# Designing a nanobody against SpaK

The target is surface presentation of antigens protein SpaK, from *Pandoraea*.

Target sequence: MNYDVATLVRNTLSMLGCDQQRVSDFDNHSTITLSFFRTPDINILEIDGNIWFHSIFDFRDFDEIKSRSNEIIKIMMTPYEWSLSRSIGLTAGNEQIEQLAVINPEYLNGRTNLCEALQDFYQHLKEIIQPS

Starting nanobody, numbered sequentially along the chain: QVQLVQSGGGLVQAGGSLRLSCAASVRGAYLLEVGWYRQAPGKQRELVADISSRGHTRYADSGKGRFTISRDNAKNTVYLQMNRLKPEDTAVYYCHADRIMIGSSQAWGQGTQVTVSS

Backbone model:
């Protein structure tokens, strides 16, 4: 992949109407954090030329997660064309869960819309953390 | 900065209806989850209804069956249709949205008074 990740992120943020000064302050080594109401932060980062989406949340209600296993499995099996692995992953850590995805470089060609990927990642996160 | 502009409140008799509107003030704003909250005097702000970017809705018990949330993504506007209003529905109603933005990715509307007379 030969895309300049910082330029792609800046272009996406400009499409969203972000202030030009804030966009120009981003550099290639910075993590961009999106913070929400009642939803974990989404971090956007560049690792080895790839764009990652990453969220961390506490493993506070294991019994609720366990009781929802069938629902969570269905959510985890949802395919996303923009994802390198075709899926959004969950990984358990020490007392926390991580949601992550790597953007498929081929999705970034042509008329790529990073906003669609962020929307899917946000919705996926909400469905994981939110009781039915 | 993006702000949510509310309209549609006011005074109505019990049993009546009101439709609240919440519109993003900046073209191009990308709204994720949008919700309506209310706060009666001396009480905490509570969820009334929310709607996902894909149109999935959730309702608090207090308004279930009487209230309908909807969104028009082309207009960046979210609506709350409130039917069969009761005096207990009297409150200031606020819309809230998560959105894609660096740093704080949420916004609140200015508040709309709804008063239901008996």
């Amino acid at each position: 992949m030969n895309y300049d990740v910082a330029t792609l992120v800046r272009n996406t943020l400009s499409m969203l109407g972000c202030d030009q000064q804030r966009v120009s302050d981003f550099d290639n080594h910075s993590t961009i954090t999106l913070s929400f109401f009642r939803t974990p932060d989404i971090n956007i980062l560049e690792i080895d030329g790839n764009i990652w989406f990453h969220s961390i949340f506490d493993f506070r209600d294991f019994d609720e997660i366990k009781s929802r296993s069938n629902e969570i499995i269905k959510i985890m099996m949802t395919p996303y064309e923009w994802s390198l692995s075709r899926s959004i992953g969950l990984t358990a850590g020490n007392e926390q869960i991580e949601q992550l995805a790597v953007i498929n470089p081929e999705y970034l060609n042509g008329r790529t819309n990073l906003c669609e990927a962020l929307q899917d990642f946000y919705q996926h996160l909400k469905e994981i953390i939110q009781p039915s | 900065q993006v702000q949510l502009v509310q309209s549609g409140g006011g005074l109505v008799q019990a049993g009546g209806s009101l439709r609240l509107s919440c519109a993003a003030s900046v073209r191009g704003a990308y709204l994720l989850e949008v919700g309506w909250y209310r706060q009666a005097p001396g009480k905490q702000r509570e969820l009334v209804a929310d709607i996902s970017s894909r149109g999935h809705t959730r309702y608090a018990d207090s308004g279930k069956g009487r209230f309908t949330i909807s969104r028009d993504n082309a207009k960046n506007t979210v609506y709350l249709q409130m039917n069969r209003l009761k005096p207990e529905d009297t409150a200031v109603y606020y819309c809230h949205a998560d959105r894609i933005m660096i740093g704080s990715s949420q916004a609140w509307g200015q508040g709309t008074q709804v008063t239901v007379s008996s």

All structures here are computer models, and the effects on binding are predicted from them rather than measured.

## Trial 1

What happens when the binder takes three swaps: serine 52 to valine, aspartate 98 to alanine and isoleucine 100 to asparagine?

Together they are predicted to impair binding greatly, so the starting design remains the parent sequence. In CDR3, Asp98 hydrogen-bonds to the target's Tyr122 and Phe37 backbone, while Ile100 rests against target Leu16, Cys115 and Leu118. CDR2's Ser52 only grazes target Gln123. The variant has no reliable pose, plausibly because it gives up both polar and hydrophobic anchors.

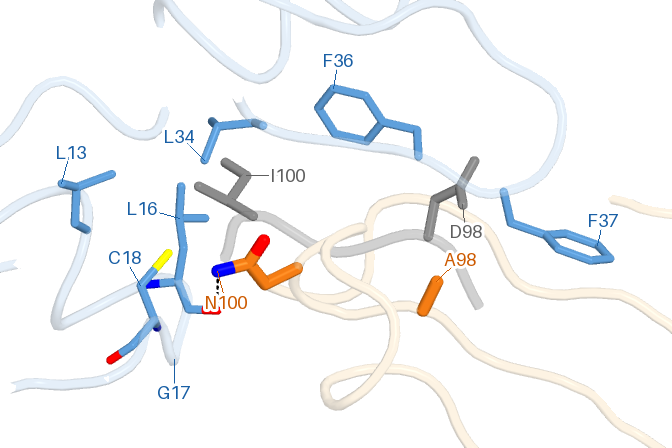
Isoleucine 100 to asparagine and aspartate 98 to alanine, old side chains gray and new orange, with target residues including Leu16, Phe36 and Phe37 in blue. Each close-up shows one of several predicted models, with close polar atoms joined by dashes; the text counts only contacts that most of the models share.

## Trial 2

How does CDR1 respond to tyrosine 30 to tryptophan with leucine 32 to arginine?

The pair is predicted to impair binding severely. Binder Tyr30 hydrogen-bonds to target Gln119, and Leu32 lies against target Phe36, Gln119 and Tyr122. The variant cannot be placed with confidence. A charged arginine may suit that aromatic patch poorly, though neither swap is tested alone.

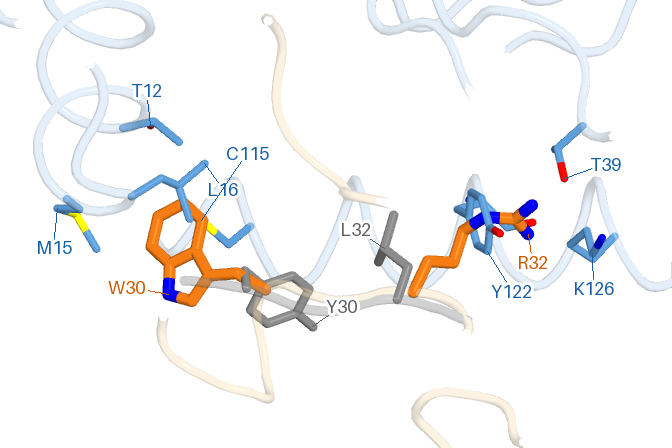
Tyrosine 30 to tryptophan and leucine 32 to arginine, overlaid on the earlier pose near target Leu16 and Tyr122.

## Trial 3

What does glutamine 106 to histidine do in CDR3?

It is predicted to improve binding and enters the parent sequence. Glutamine touches target Phe37, whereas histidine reaches Phe36 too. Its flat ring probably fits these aromatic neighbours better.

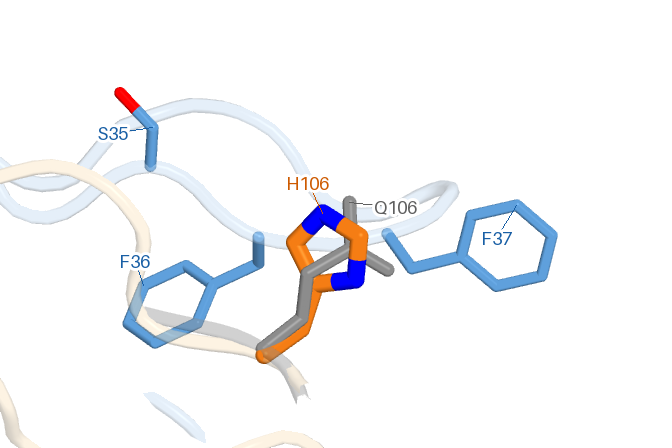
Glutamine 106 to histidine beside target Phe36 and Phe37.

## Trial 4

What follows from aspartate 98 to methionine?

This swap is predicted to impair binding sharply, and no dependable pose emerges. Methionine cannot reproduce aspartate's hydrogen bonds to the target's Tyr122 and Phe37 backbone, suggesting that this position needs polarity despite its aromatic surroundings.

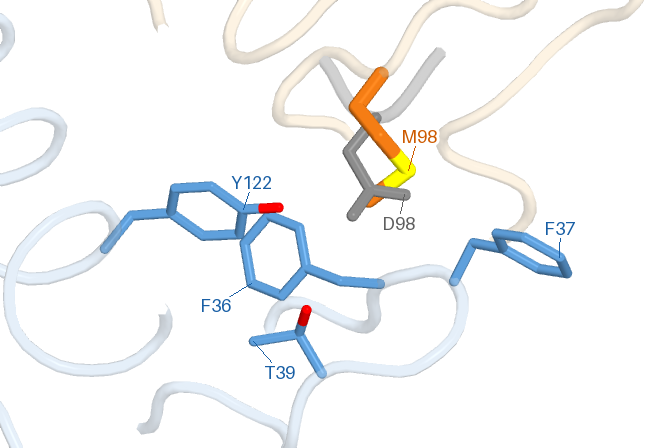
Aspartate 98 to methionine among target Phe36, Phe37 and Tyr122.

## Trial 5

How much does leucine 32 to valine matter?

Though conservative, it is predicted to impair binding greatly. Leucine contacts target Phe36, Gln119 and Tyr122; with valine, the binder's placement becomes uncertain. The shorter side chain may not reach across that patch.

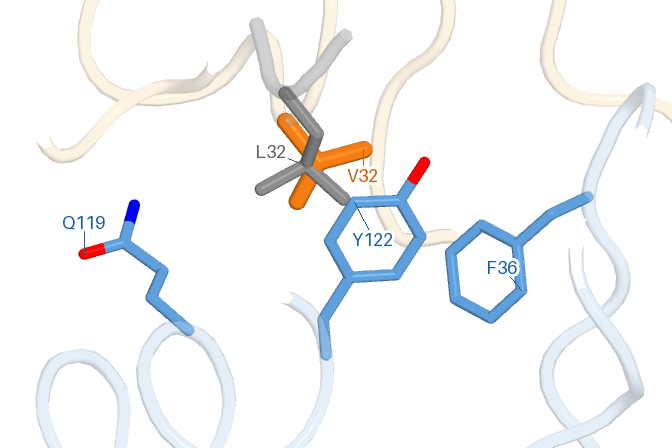
Leucine 32 to valine with target Phe36, Gln119 and Tyr122.

## Trial 6

What comes of combining glutamate 33 to aspartate, arginine 54 to tyrosine and serine 105 to alanine?

The combination is predicted to improve binding greatly, and all three swaps carry forward. In CDR1, Asp33 keeps the salt bridge to target Lys126, now packs against it, and adds a hydrogen bond to Gln123. In CDR2, Tyr54 trades salt bridges with target Asp120 and Glu127 for a hydrogen bond to Asp120, and lies along Gln119 as well as Gln123. CDR3's Ala105 retains serine's contacts. A closer fit to the target helix may explain the gain, but no single swap can be credited.

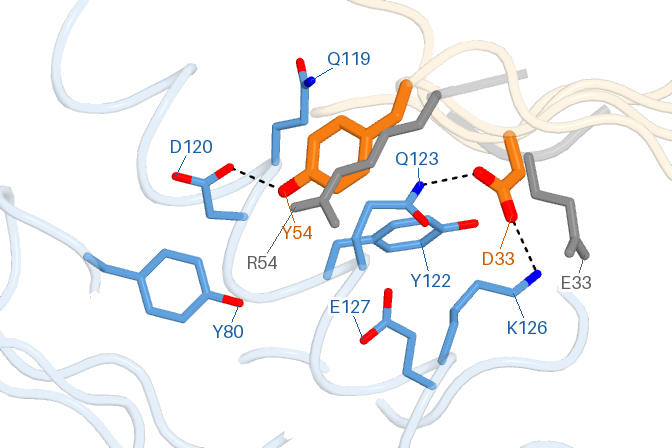
Arginine 54 to tyrosine and glutamate 33 to aspartate near target Asp120, Gln123 and Lys126.

## Trial 7

How does the binder fare with alanine 29 to leucine and tyrosine 54 to serine?

These swaps are predicted to impair binding heavily, leaving no trustworthy pose. Serine lacks the ring that covers target Gln119 and Gln123. Binder Ala29 has no stable target contact, but leucine there could also disturb CDR1.

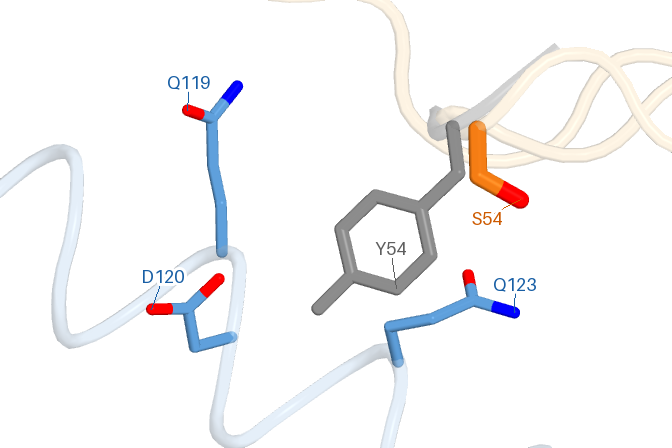
Tyrosine 54 to serine with target Gln119, Asp120 and Gln123.

## Trial 8

What is the effect of arginine 99 to methionine plus methionine 101 to glutamate?

This CDR3 pair is predicted to improve binding and joins the parent sequence. Local contacts do not explain why: position 99 still brushes target Phe36, and 101 still meets Cys18. Elsewhere, target Arg38 gains contact with binder Asp33 and a salt bridge to Asp50, although it also nears the binder's like-charged Arg58. Binder His106 loses touch with target Phe36.

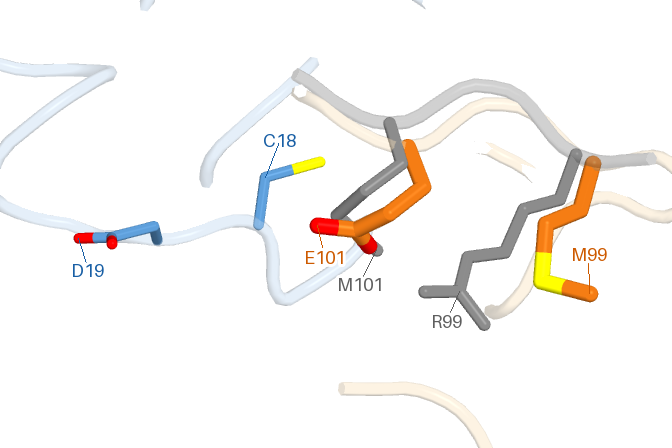
Methionine 101 to glutamate and arginine 99 to methionine, with target Cys18 and Asp19.

## Trial 9

Does histidine 96 to leucine, in CDR3, make a difference?

Predicted binding is about the same, so the parent sequence stands. Leucine preserves the contact with target Phe37 and adds packing and a backbone hydrogen bond to Arg38, which also forms a salt bridge with binder Asp98. These additions bring no evident benefit.

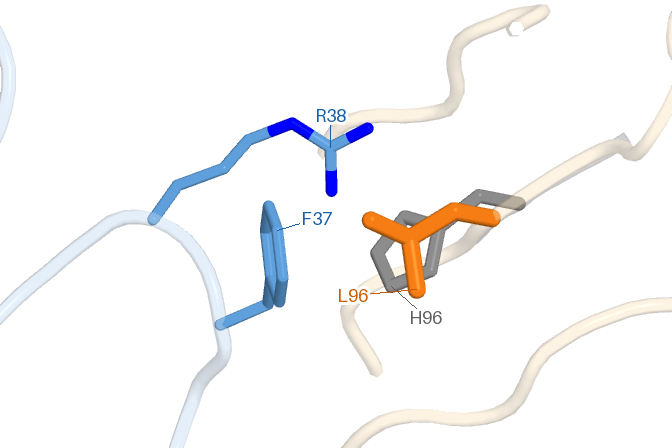
Histidine 96 to leucine beside target Phe37 and Arg38.

## Trial 10

What happens with alanine 105 to valine?

The swap is predicted to impair binding severely. Alanine sits against target Leu34 and Phe36 while its backbone hydrogen-bonds to that of Ser35. Valine still packs there, but this bond disappears, as does the one between binder Gly103 and target Thr33. Its branched side chain probably pushes CDR3 off the target strand.

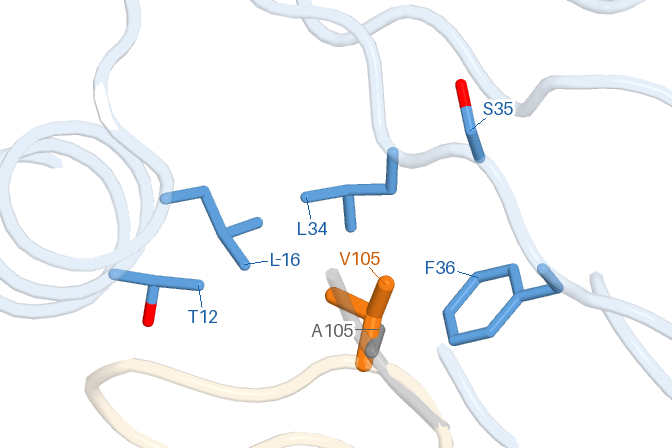
Alanine 105 to valine near target Leu34, Ser35 and Phe36, with the old binder overlaid on the new pose.

## Trial 11

How do tyrosine 30 to tryptophan and isoleucine 100 to phenylalanine act together?

They are predicted to impair binding greatly. Binder Trp30 loses tyrosine's hydrogen bond to target Gln119. Phe100 leaves target Cys115 and reaches Phe36, Gln119 and Tyr122, while binder Leu32 parts from Gln119. The larger rings may crowd the interface, though their separate effects are unknown.

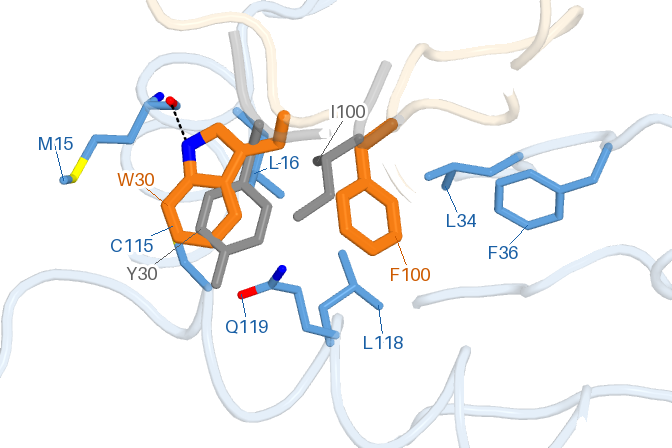
Isoleucine 100 to phenylalanine and tyrosine 30 to tryptophan around target Leu16, Phe36 and Gln119.

## Trial 12

What does aspartate 50 to isoleucine do in CDR2?

It leaves predicted binding essentially unchanged and is not kept. The salt bridge to target Arg38 vanishes, but so does that arginine's close approach to binder Arg58, and binder Tyr37 and His106 gain packing on target Phe37 and Phe36, respectively. These changes may offset one another.

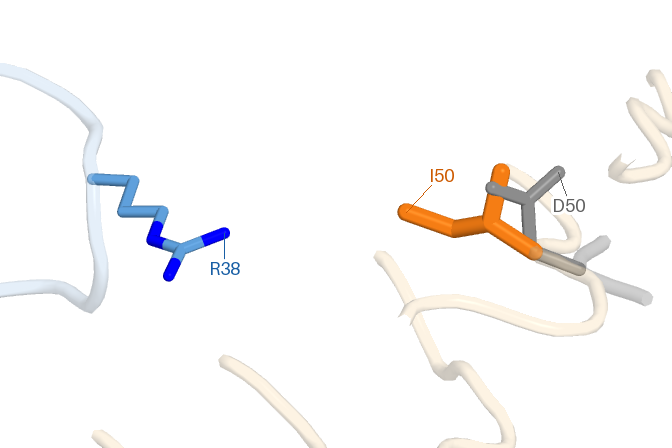
Aspartate 50 to isoleucine with target Arg38.

## Trial 13

Where does alanine 105 to isoleucine lead?

Like valine, isoleucine is predicted to impair binding sharply. The backbone bonds to target Thr33 and Ser35 again disappear, and binder Ile102 leaves target Ile32. Position 105 also loses target Leu34, reinforcing the inference that branched bulk disrupts strand pairing.

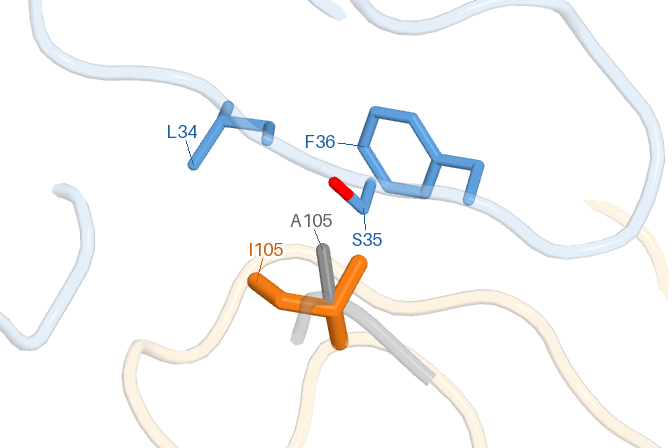
Alanine 105 to isoleucine beside target Leu34, Ser35 and Phe36.

## Trial 14

What results from glycine 28 to phenylalanine, glycine 35 to tryptophan and isoleucine 102 to asparagine?

The set is predicted to impair binding heavily. In CDR1, position 28 loses its backbone hydrogen bond to target Arg111, while Trp35 reaches target Phe37. In CDR3, Asn102 gives up contact with target Leu13 and a backbone hydrogen bond to Arg22. Polar asparagine may suit this partly hydrophobic site poorly, but any of the swaps could contribute.

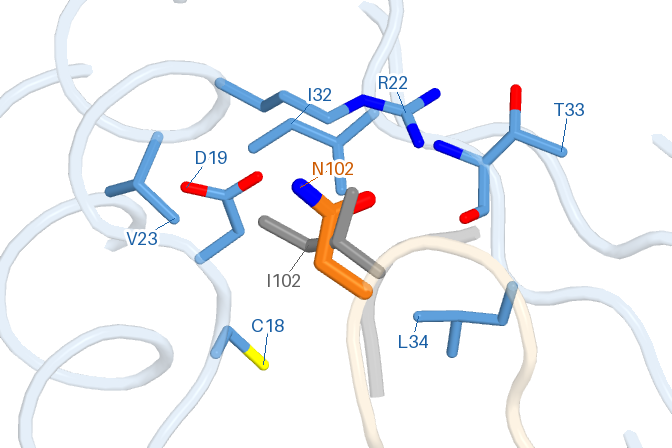
Isoleucine 102 to asparagine among target Cys18, Arg22 and Ile32.

## Trial 15

How does glycine 35 to histidine compare with the parent sequence?

Predicted binding hardly moves, and glycine stays. A faint contact with target Arg38 gives way to one with Lys126. Binder Asp50 loses its salt bridge, while Ser53 gains contacts with target Gln119 and Gln123, perhaps compensating.

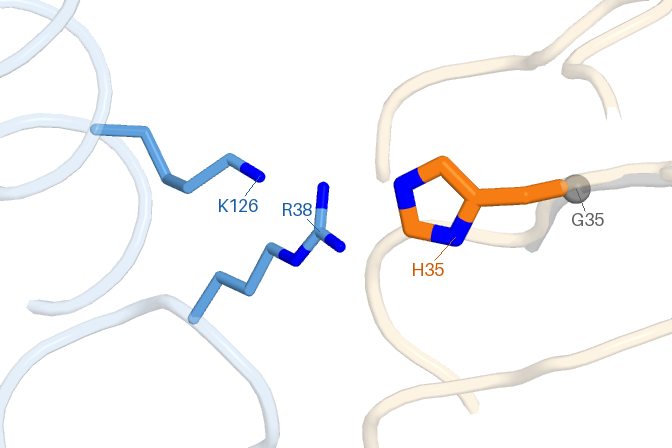
Glycine 35 to histidine with target Arg38 and Lys126.

## Trial 16

What about methionine 99 to glycine?

This swap is predicted to impair binding greatly. The contacts offer no explanation, since both residues merely skim target Phe36 and binder His96 even gains a hydrogen bond to target Arg38. Glycine may make CDR3 too flexible.

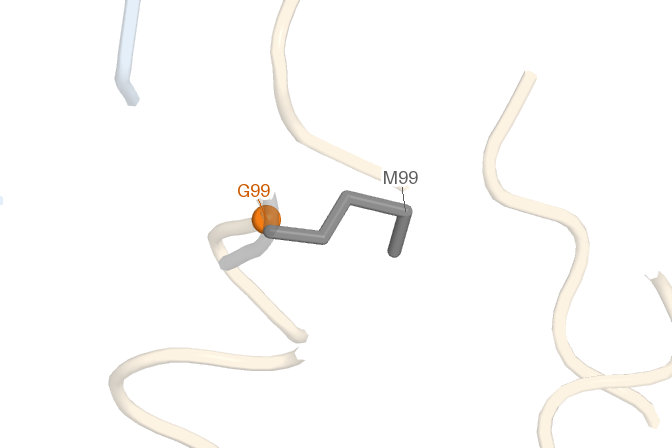
Methionine 99 to glycine, with no target residue near enough to draw.

## Trial 17

What is the outcome of serine 53 to asparagine, aspartate 98 to valine and glutamate 101 to tyrosine?

The trio is predicted to impair binding severely and yields no convincing pose. Beforehand, binder Ser53 hydrogen-bonds to target Gln123, Glu101 touches target Cys18, and Asp98 bonds to the target's Tyr122 and the backbone of Phe37 and Arg38. Losing aspartate could suffice, as trial 4 suggests, although the other swaps may contribute.

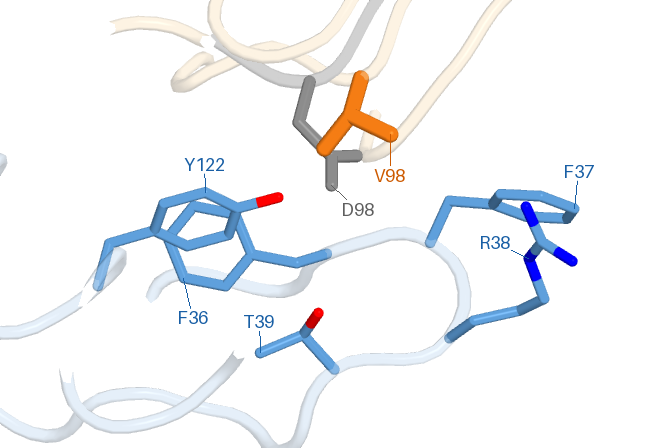
Aspartate 98 to valine near target Phe37, Arg38 and Tyr122.

## What SpaK wants from a binder

The best design comes from trial 8, has a confidently modelled interface and is predicted to bind far better than the start. It carries Asp33, Tyr54, Met99, Glu101, Ala105 and His106.

Final sequence: QVQLVQSGGGLVQAGGSLRLSCAASVRGAYLLDVGWYRQAPGKQRELVADISSYGHTRYADSGKGRFTISRDNAKNTVYLQMNRLKPEDTAVYYCHADMIEIGSAHAWGQGTQVTVSS

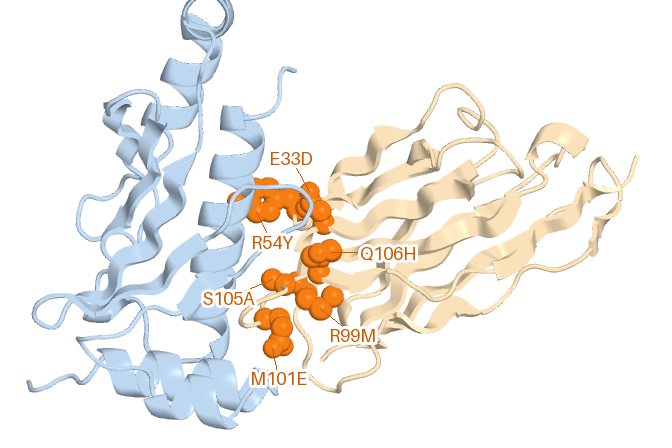
The final complex, with the target pale blue, the binder pale orange and side chains that differ from the start as orange spheres.

The predictions favor a CDR3 that pairs its backbone with target Thr33 and Ser35, with a small residue at binder position 105. They also favor Asp98 for hydrogen bonding, Leu32 against target Phe36 and Tyr122, and His106 beside target Phe37.

Less directly, combined swaps support the binder's Tyr30, short acidic Asp33 and aromatic Tyr54 along the target helix, and isoleucines at 100 and 102 against hydrophobic surfaces. Binder positions 35, 50 and 96 each tolerate a substitution without predicted gain.

The models argue against branched bulk at binder position 105, a nonpolar residue at 98, a shortened side chain at 32 and glycine at 99.